Mutating a nanobody against a Bacteroidia plasmid stabilization protein

Target, plasmid stabilization protein from Bacteroidia: MSYPVRYSTRAYTEYEEILEYVFENFGANVAAKIDRYFEEMIDHIAVNPYLYPYSNKKKNLRRCVISSQTTLYYRFNGEYVELASFRGNRMNPETLSL

Starting nanobody, numbered sequentially along the chain: QVQLQESGGGLVQTGGSLRLSCKASGRRLIGKVMAWSRQAPGKQREFVASIVGARDKTYYSGSVKGRFTVSRDNAKETVYLQMNDLKPEDSAVYYCAAGFGRKGPKNLENYVYWGRGTQVTVSS

The predicted pose of the binder on its target:
């Protein structure tokens, strides 16, 4: 049993940018593997949205280091998972405007 | 693996319309550049249309611009090609494709996943 997943416009765009970057720099096979891996991790969140801790409890924002290079921020409201942003791991999380 | 399945092809008279659908399975369409191509007998496969990004930016070959419209519904994992004012030279097998490169949306070498195709035949 899993909850529906919705992408914010920001998360949608950032996901595309990540896959395009990987495609341009590492090729189609690597991009396809990253795409599959991200979808599998998102499916795990959809099954158990409480799996990862809050990064900001007041904003209902949870944080998953989805890969060594990328962190996924998401919210869960009891009905669906909203993917809020895919960000590089070296970015300062305190400058995140969500 | 993304599996792409085209449908909606058939026989139509010159000036007629068809709507092609491309259903994706195994993986979501989100995050991918989607395109239509076609191949007529004895010719190389050629770019027809593509749809790119969260704002659904569209690109068309010169031969179909103004007559064909590409669109998509990510919730249904489906891409559409509305073909209006069809001409005999539009007769071909139409293929759906998906890739990751938003730069060069008309370059078919940037597409990784391909469907099996659907035949469109336009009679005079």
């Amino acid at each position: 049993m899993s909850y529906p997943v919705r992408y914010s416009t920001r998360a949608y765009t950032e996901y595309e940018e990540i896959l395009e970057y990987v495609f341009e720099n590492f090729g189609a096979n690597v991009a396809a593997k990253i795409d599959r891996y991200f979808e599998e991790m998102i499916d795990h969140i959809a099954v158990n949205p409480y799996l990862y801790p809050y990064s900001n409890k007041k904003k209902n924002l949870r944080r998953c280091v989805i890969s060594s290079q990328t962190t996924l921020y998401y919210r869960f409201n009891g009905e669906y998972v909203e993917l809020a942003s895919f960000r590089g791991n070296r970015m300062n999380p305190e400058t995140l405007s969500l | 693996q993304v599996q792409l399945q085209e449908s909606g092809g058939g026989l139509v008279q010159t000036g007629g319309s068809l709507r092609l659908s491309c259903k994706a399975s195994g993986r979501r369409l989100i995050g991918k550049v989607m395109a239509w191509s076609r191949q007529a007998p004895g010719k190389q496969r050629e770019f027809v249309a593509s749809i790119v990004g969260a704002r659904d930016k569209t690109y068309y070959s010169g031969s179909v611009k103004g007559r064909f419209t590409v669109s998509r519904d990510n919730a249904k994992e489906t891409v559409y090609l509305q073909m209006n004012d069809l001409k005999p030279e539009d007769s071909a097998v139409y293929y759906c494709a998906a890739g990751f490169g938003r730069k060069g949306p008309k370059n078919l070498e940037n597409y990784v996943y391909w469907g099996r195709g659907t035949q469109v035949t336009v009679s005079s």

All structures and binding effects here are model predictions, and experiments might show something different.

The first variant was R27→Y/G53→Y. In CDR1, R27 lay against target E39 and the like-charged R36, while in CDR2 the G53 backbone hydrogen bonded to target E16. The calculation disfavored the pair. It could not place the nanobody reliably, so there were no new contacts to interpret and neither tyrosine could be blamed alone.

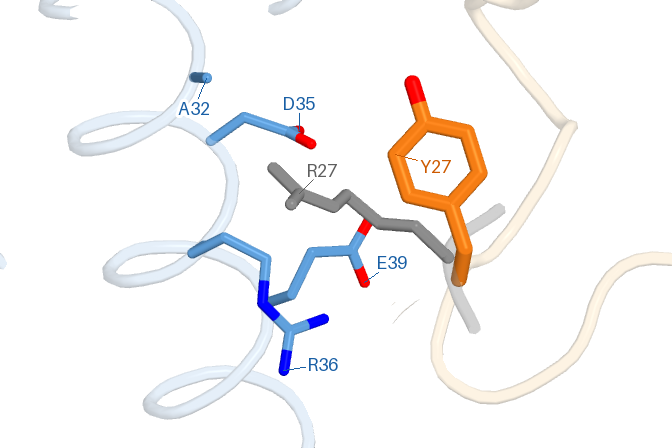
R27→Y near target D35, R36 and E39, with the old side chain gray, the new one orange and target residues blue. These views use one predicted model apiece and draw its polar contacts as dashes; the discussion ignores those that don't recur across predictions.

R27→L/R28→M replaced neighboring CDR1 arginines, of which R28 held target E39 through backbone and side chain and formed a salt bridge with D43. Predicted binding was essentially unchanged. L27 only grazed target D35 and E39, while M28 kept the backbone bond and rested against Y7 and E39. Relieving the repulsion from target R36 may have offset the lost salt bridge.

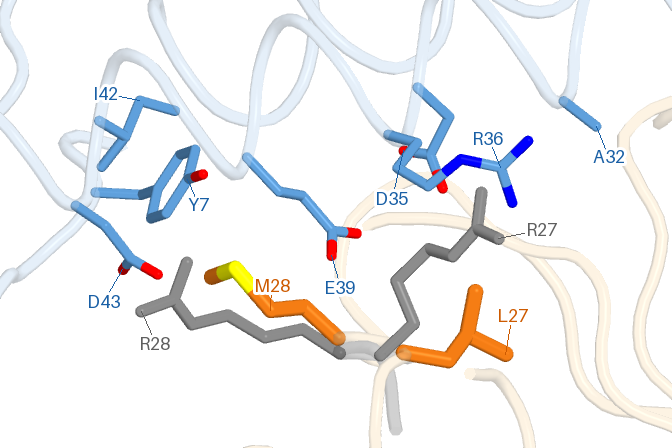
R27→L/R28→M with target Y7, R36, E39 and D43.

K32→Q neutralized a CDR1 lysine that paired with target D35 and E39. Predicted affinity decreased, and no dependable binding geometry emerged. Glutamine can hydrogen bond but cannot form salt bridges, which suggests that this acidic spot needed the positive charge.

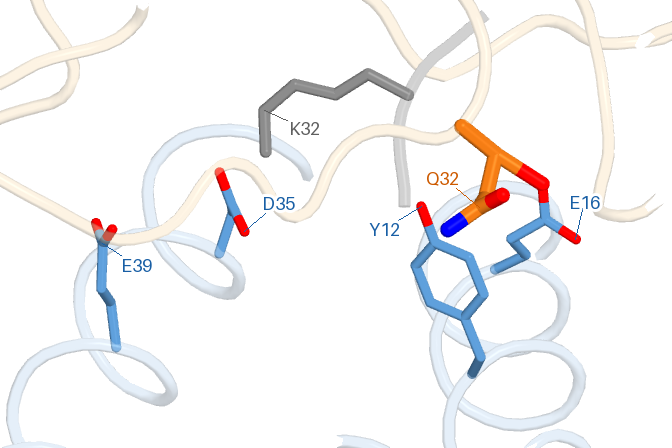
K32→Q with target D35 and E39.

F100→Y added a hydroxyl to the CDR3 ring that sat against target L19, F23, A31, A32 and D35. It outperformed the start in silico and became the working design. Y100 kept that packing and added a hydrogen bond to target D35. Tyrosine probably suited a hydrophobic patch with a carboxylate at its edge.

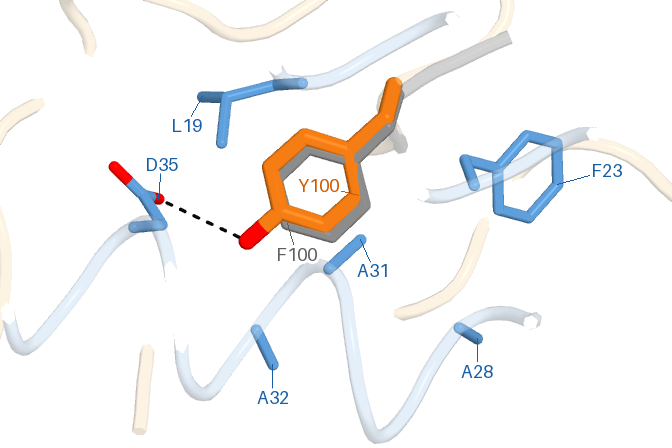
F100→Y among target L19, F23, A31, A32 and D35.

G53→V put a branched side chain on the CDR2 glycine whose backbone bound target E16. By the model, this variant was less likely to bind. V53 lost that bond and only brushed target Y12, and framework R72 lost its hydrogen bond to Y12. New salt bridges from binder R55 to target E16 and E17 did not compensate. Together with the earlier tyrosine, this suggested little room for bulk here.

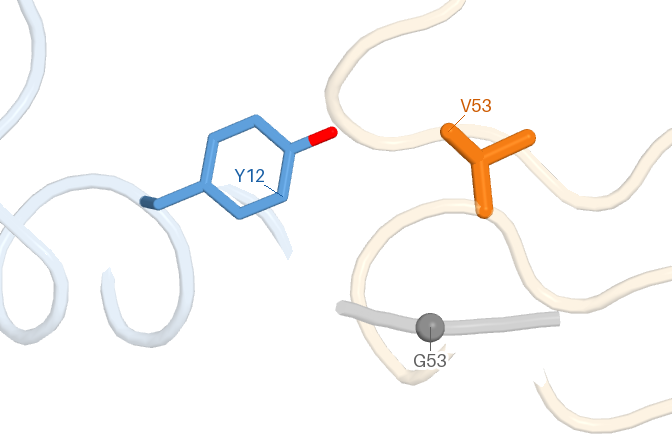
G53→V near target Y12, with the old binder overlaid on the new pose.

G26→P changed a CDR1 residue with no lasting target contact. Predicted affinity held about level, and the working design kept glycine. Proline also stayed clear of the target, so any stiffening of the loop apparently mattered little.

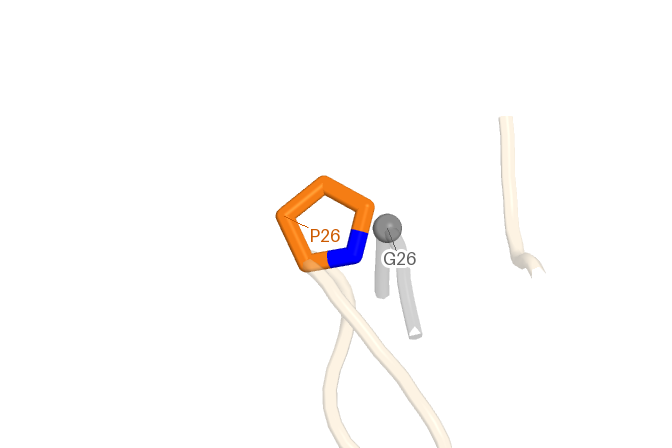
G26→P, with no target residue close enough to draw.

G31→K placed a long, charged side chain where CDR1 only skimmed target Y15, E16 and L19. It underperformed in silico. K31 did contact target Y7 and Y15, make a backbone hydrogen bond to Y12 and pair with E39. However, binder R28 lost its backbone bond to E39, and R27 moved off target R36. The lysine may have disturbed neighbors already gathered around E39.

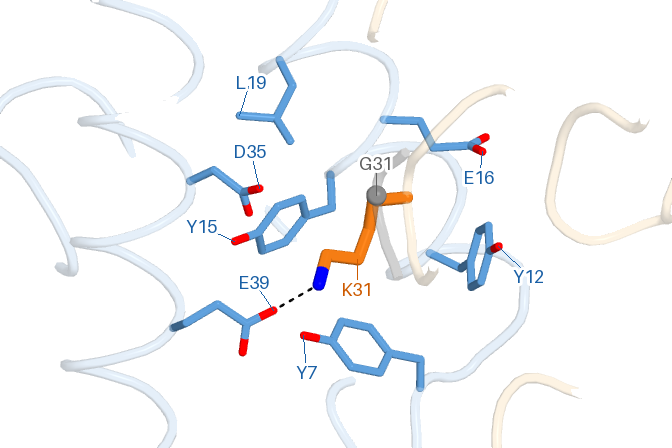
G31→K with target Y7, Y12, Y15 and E39.

N110→L swapped a polar CDR3 residue resting on target F23 for a hydrophobic one. Predicted binding was improved, and L110 joined Y100 in the working design. Leucine touched the same ring, plausibly as a better nonpolar partner. Binder A54 also reached target T9, and R102 traded a salt bridge to target E16 for one to E17, so the gain may not have been purely local.

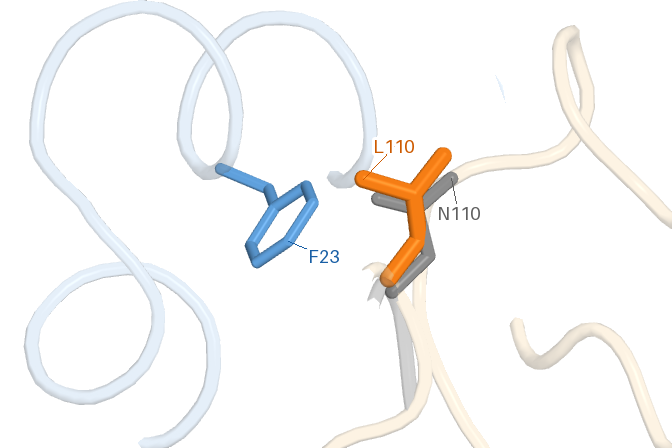
N110→L beside target F23.

G31→N/G101→S replaced glycines that made only glancing contacts, G31 with target Y15, E16 and L19, and G101, in CDR3, with E20 and F23. The calculation favored the pair, and both were carried forward. N31 hydrogen bonded to target Y7, made a backbone bond to Y12 and nestled against Y7, Y12 and Y15. S101 settled on target F23, while binder R102 returned from E17 to E16 and N74 lost a bond to Y12. Compact, neutral side chains may have filled gaps without the disruption seen with K31, though the credit could not be divided between them.

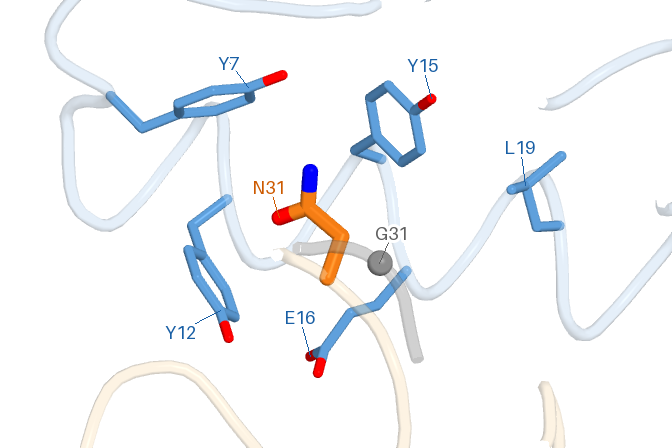
G31→N with target Y7, Y12 and Y15.

K106→R exchanged basic residues at a CDR3 position that did not consistently meet the target. Predicted binding was about the same, and lysine stayed. R106 found no partner either. Elsewhere, binder R102 gained a salt bridge to target E17 and R27 lost one to E39, with no evident net effect.

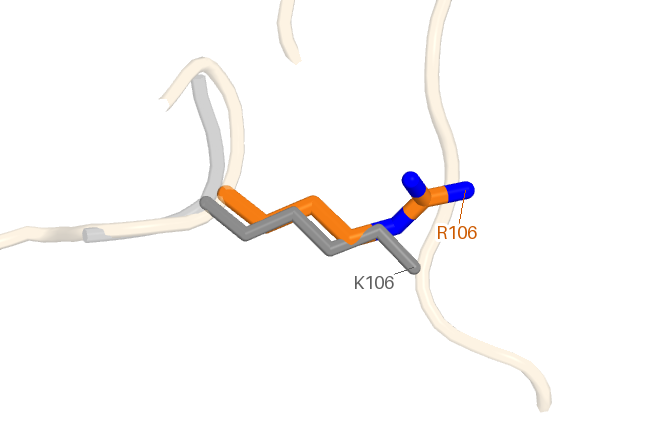
K106→R, with no target residue in drawing range.

R102→L removed the charge from a CDR3 arginine that lay along target E16 and E20 and formed salt bridges with both. Predicted affinity decreased. L102 preserved the packing and the backbone bond to E20, so the missing salt bridges were the likely cost. New hydrogen bonds from binder R27 and N31 to the target backbone did not recover it.

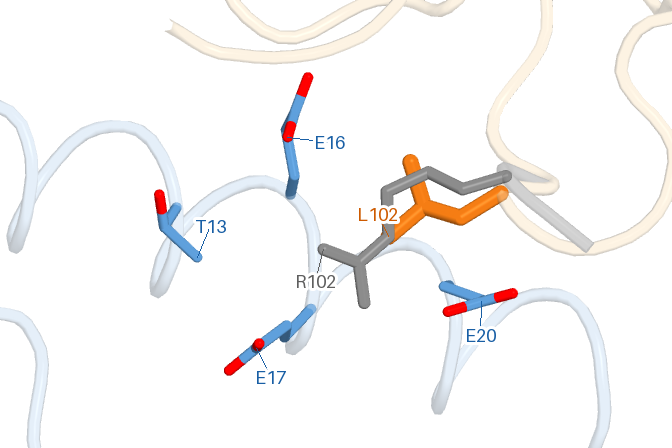
R102→L with target E16, E17 and E20.

M34→V shortened a CDR1 side chain that had no persistent contact with the target. The calculation showed no real preference, and methionine was retained. Valine likewise stayed out of the interface, which probably explained the indifference.

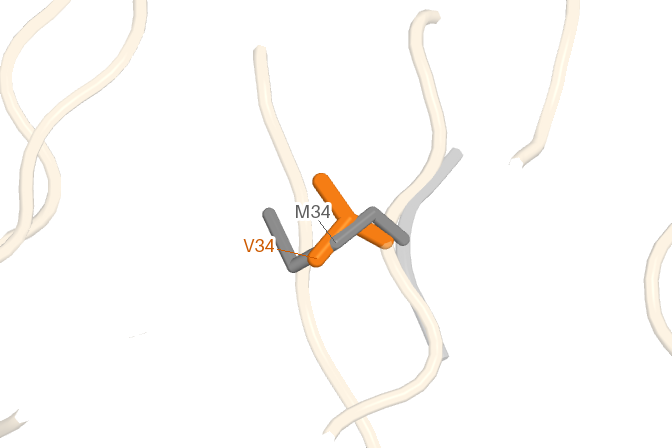
M34→V, with no target residue near enough to show.

V112→A trimmed a CDR3 side chain that leaned on target F23 and A28. Predicted binding was reduced. A112 barely reached target A28, and binder Y100 lost both its packing and its hydrogen bond with target D35. Valine therefore seemed to cover the hydrophobic patch and also help position the tyrosine.

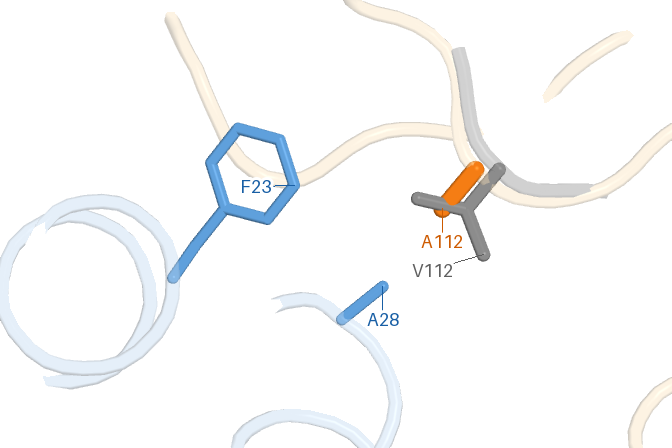
V112→A with target F23 and A28.

A54→S/Y100→F added a hydroxyl to the CDR2 alanine touching target Y12 and removed the one that bonded to target D35. The variant underperformed by a wide margin in silico. S54 still touched Y12 and F100 still covered its patch, but the bond from position 100 to D35 was gone, as was binder R28's backbone bond to target E39. Binder Y113 picked up a bond to D35 without rescuing the result. The earlier single mutation pointed to the lost tyrosine hydroxyl, although serine may have contributed.

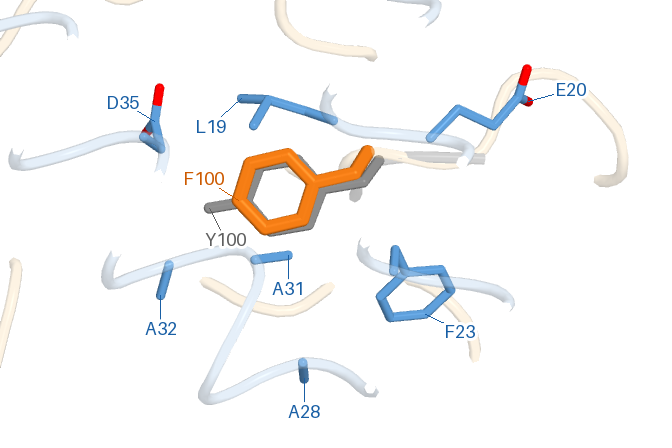
Y100→F with target L19, F23, A31, A32 and D35.

R27→Y/Y100→F combined the same hydroxyl removal with replacement of the arginine that lay beside target R36 and now paired with E39. Predicted affinity decreased sharply. Y27 made only slight contact with target D35, and F100 could not hydrogen bond to it. Binder R28 again lost its backbone bond to E39, and V112 slipped off target F23. This fitted an important role for Y100, but Y27 had now appeared in two disfavored pairs and could share the blame.

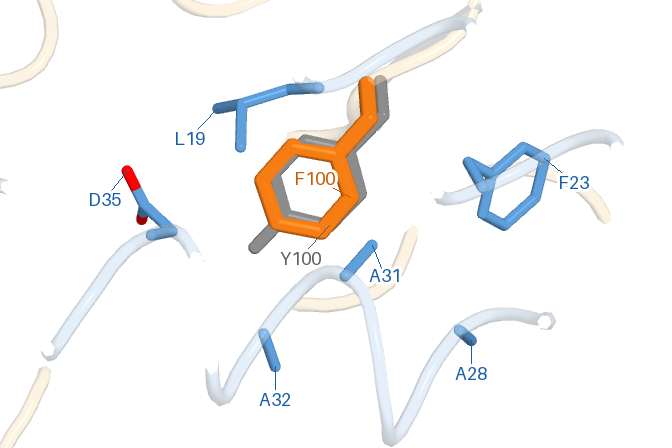
Y100→F with target L19, F23 and D35.

I30→T put a smaller, more polar residue where CDR1 rested on target Y7 and Y12. Predicted binding was effectively unchanged, and isoleucine remained. T30 contacted both rings, so a smaller branched side chain was apparently enough.

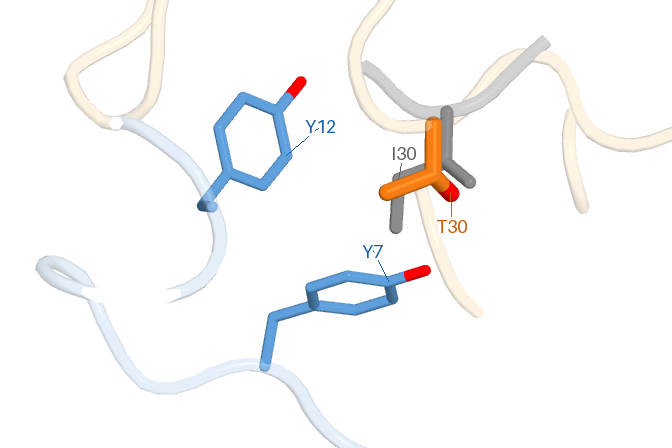
I30→T against target Y7 and Y12.

The best design overall carried G31→N/F100→Y/G101→S/N110→L. The calculation favored it strongly over the start and modelled its interface with confidence.

Final sequence: QVQLQESGGGLVQTGGSLRLSCKASGRRLINKVMAWSRQAPGKQREFVASIVGARDKTYYSGSVKGRFTVSRDNAKETVYLQMNDLKPEDSAVYYCAAGYSRKGPKNLELYVYWGRGTQVTVSS

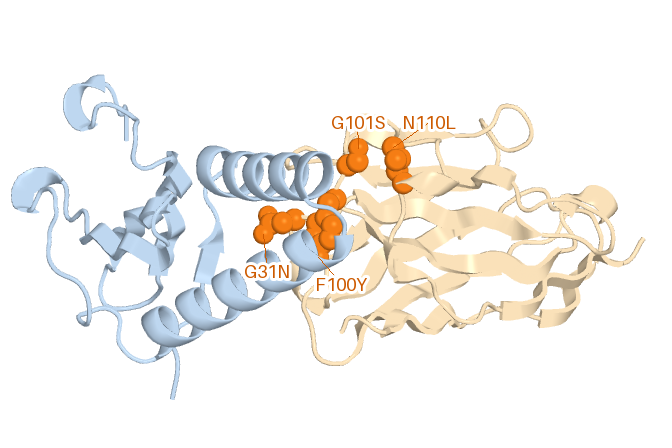
The final complex, with the target pale blue, the binder pale orange and the side chains that differ from the start as orange spheres.

On this target, the predictions favored a binder that combined hydrophobic cover with well-placed positive charges. The patch around target L19, F23, A28 and A31 was best served by binder Y100, with its hydroxyl reaching D35, and by V112. Leucine was preferred to asparagine at 110, although its contact with F23 did not persist in the final model. The target's acidic residues called for K32 opposite D35 and R102 opposite E16 and E20. Binder K103 also paired with target E24, but was never tested.

Near target Y7, Y12 and Y15, the model accepted isoleucine or threonine at binder position 30 and favored N31, tested only alongside S101 on target F23. Binder R27 and R28 engaged target E39 and D43 but could be replaced together by leucine and methionine, and the substitutions tried at the noncontacting positions 26, 34 and 106 made little difference. The predictions argued against bulk at 53, lysine at 31, loss of charge at 32 or 102, shrinking V112 and removing the Y100 hydroxyl, and they gave reason for caution with tyrosine at 27.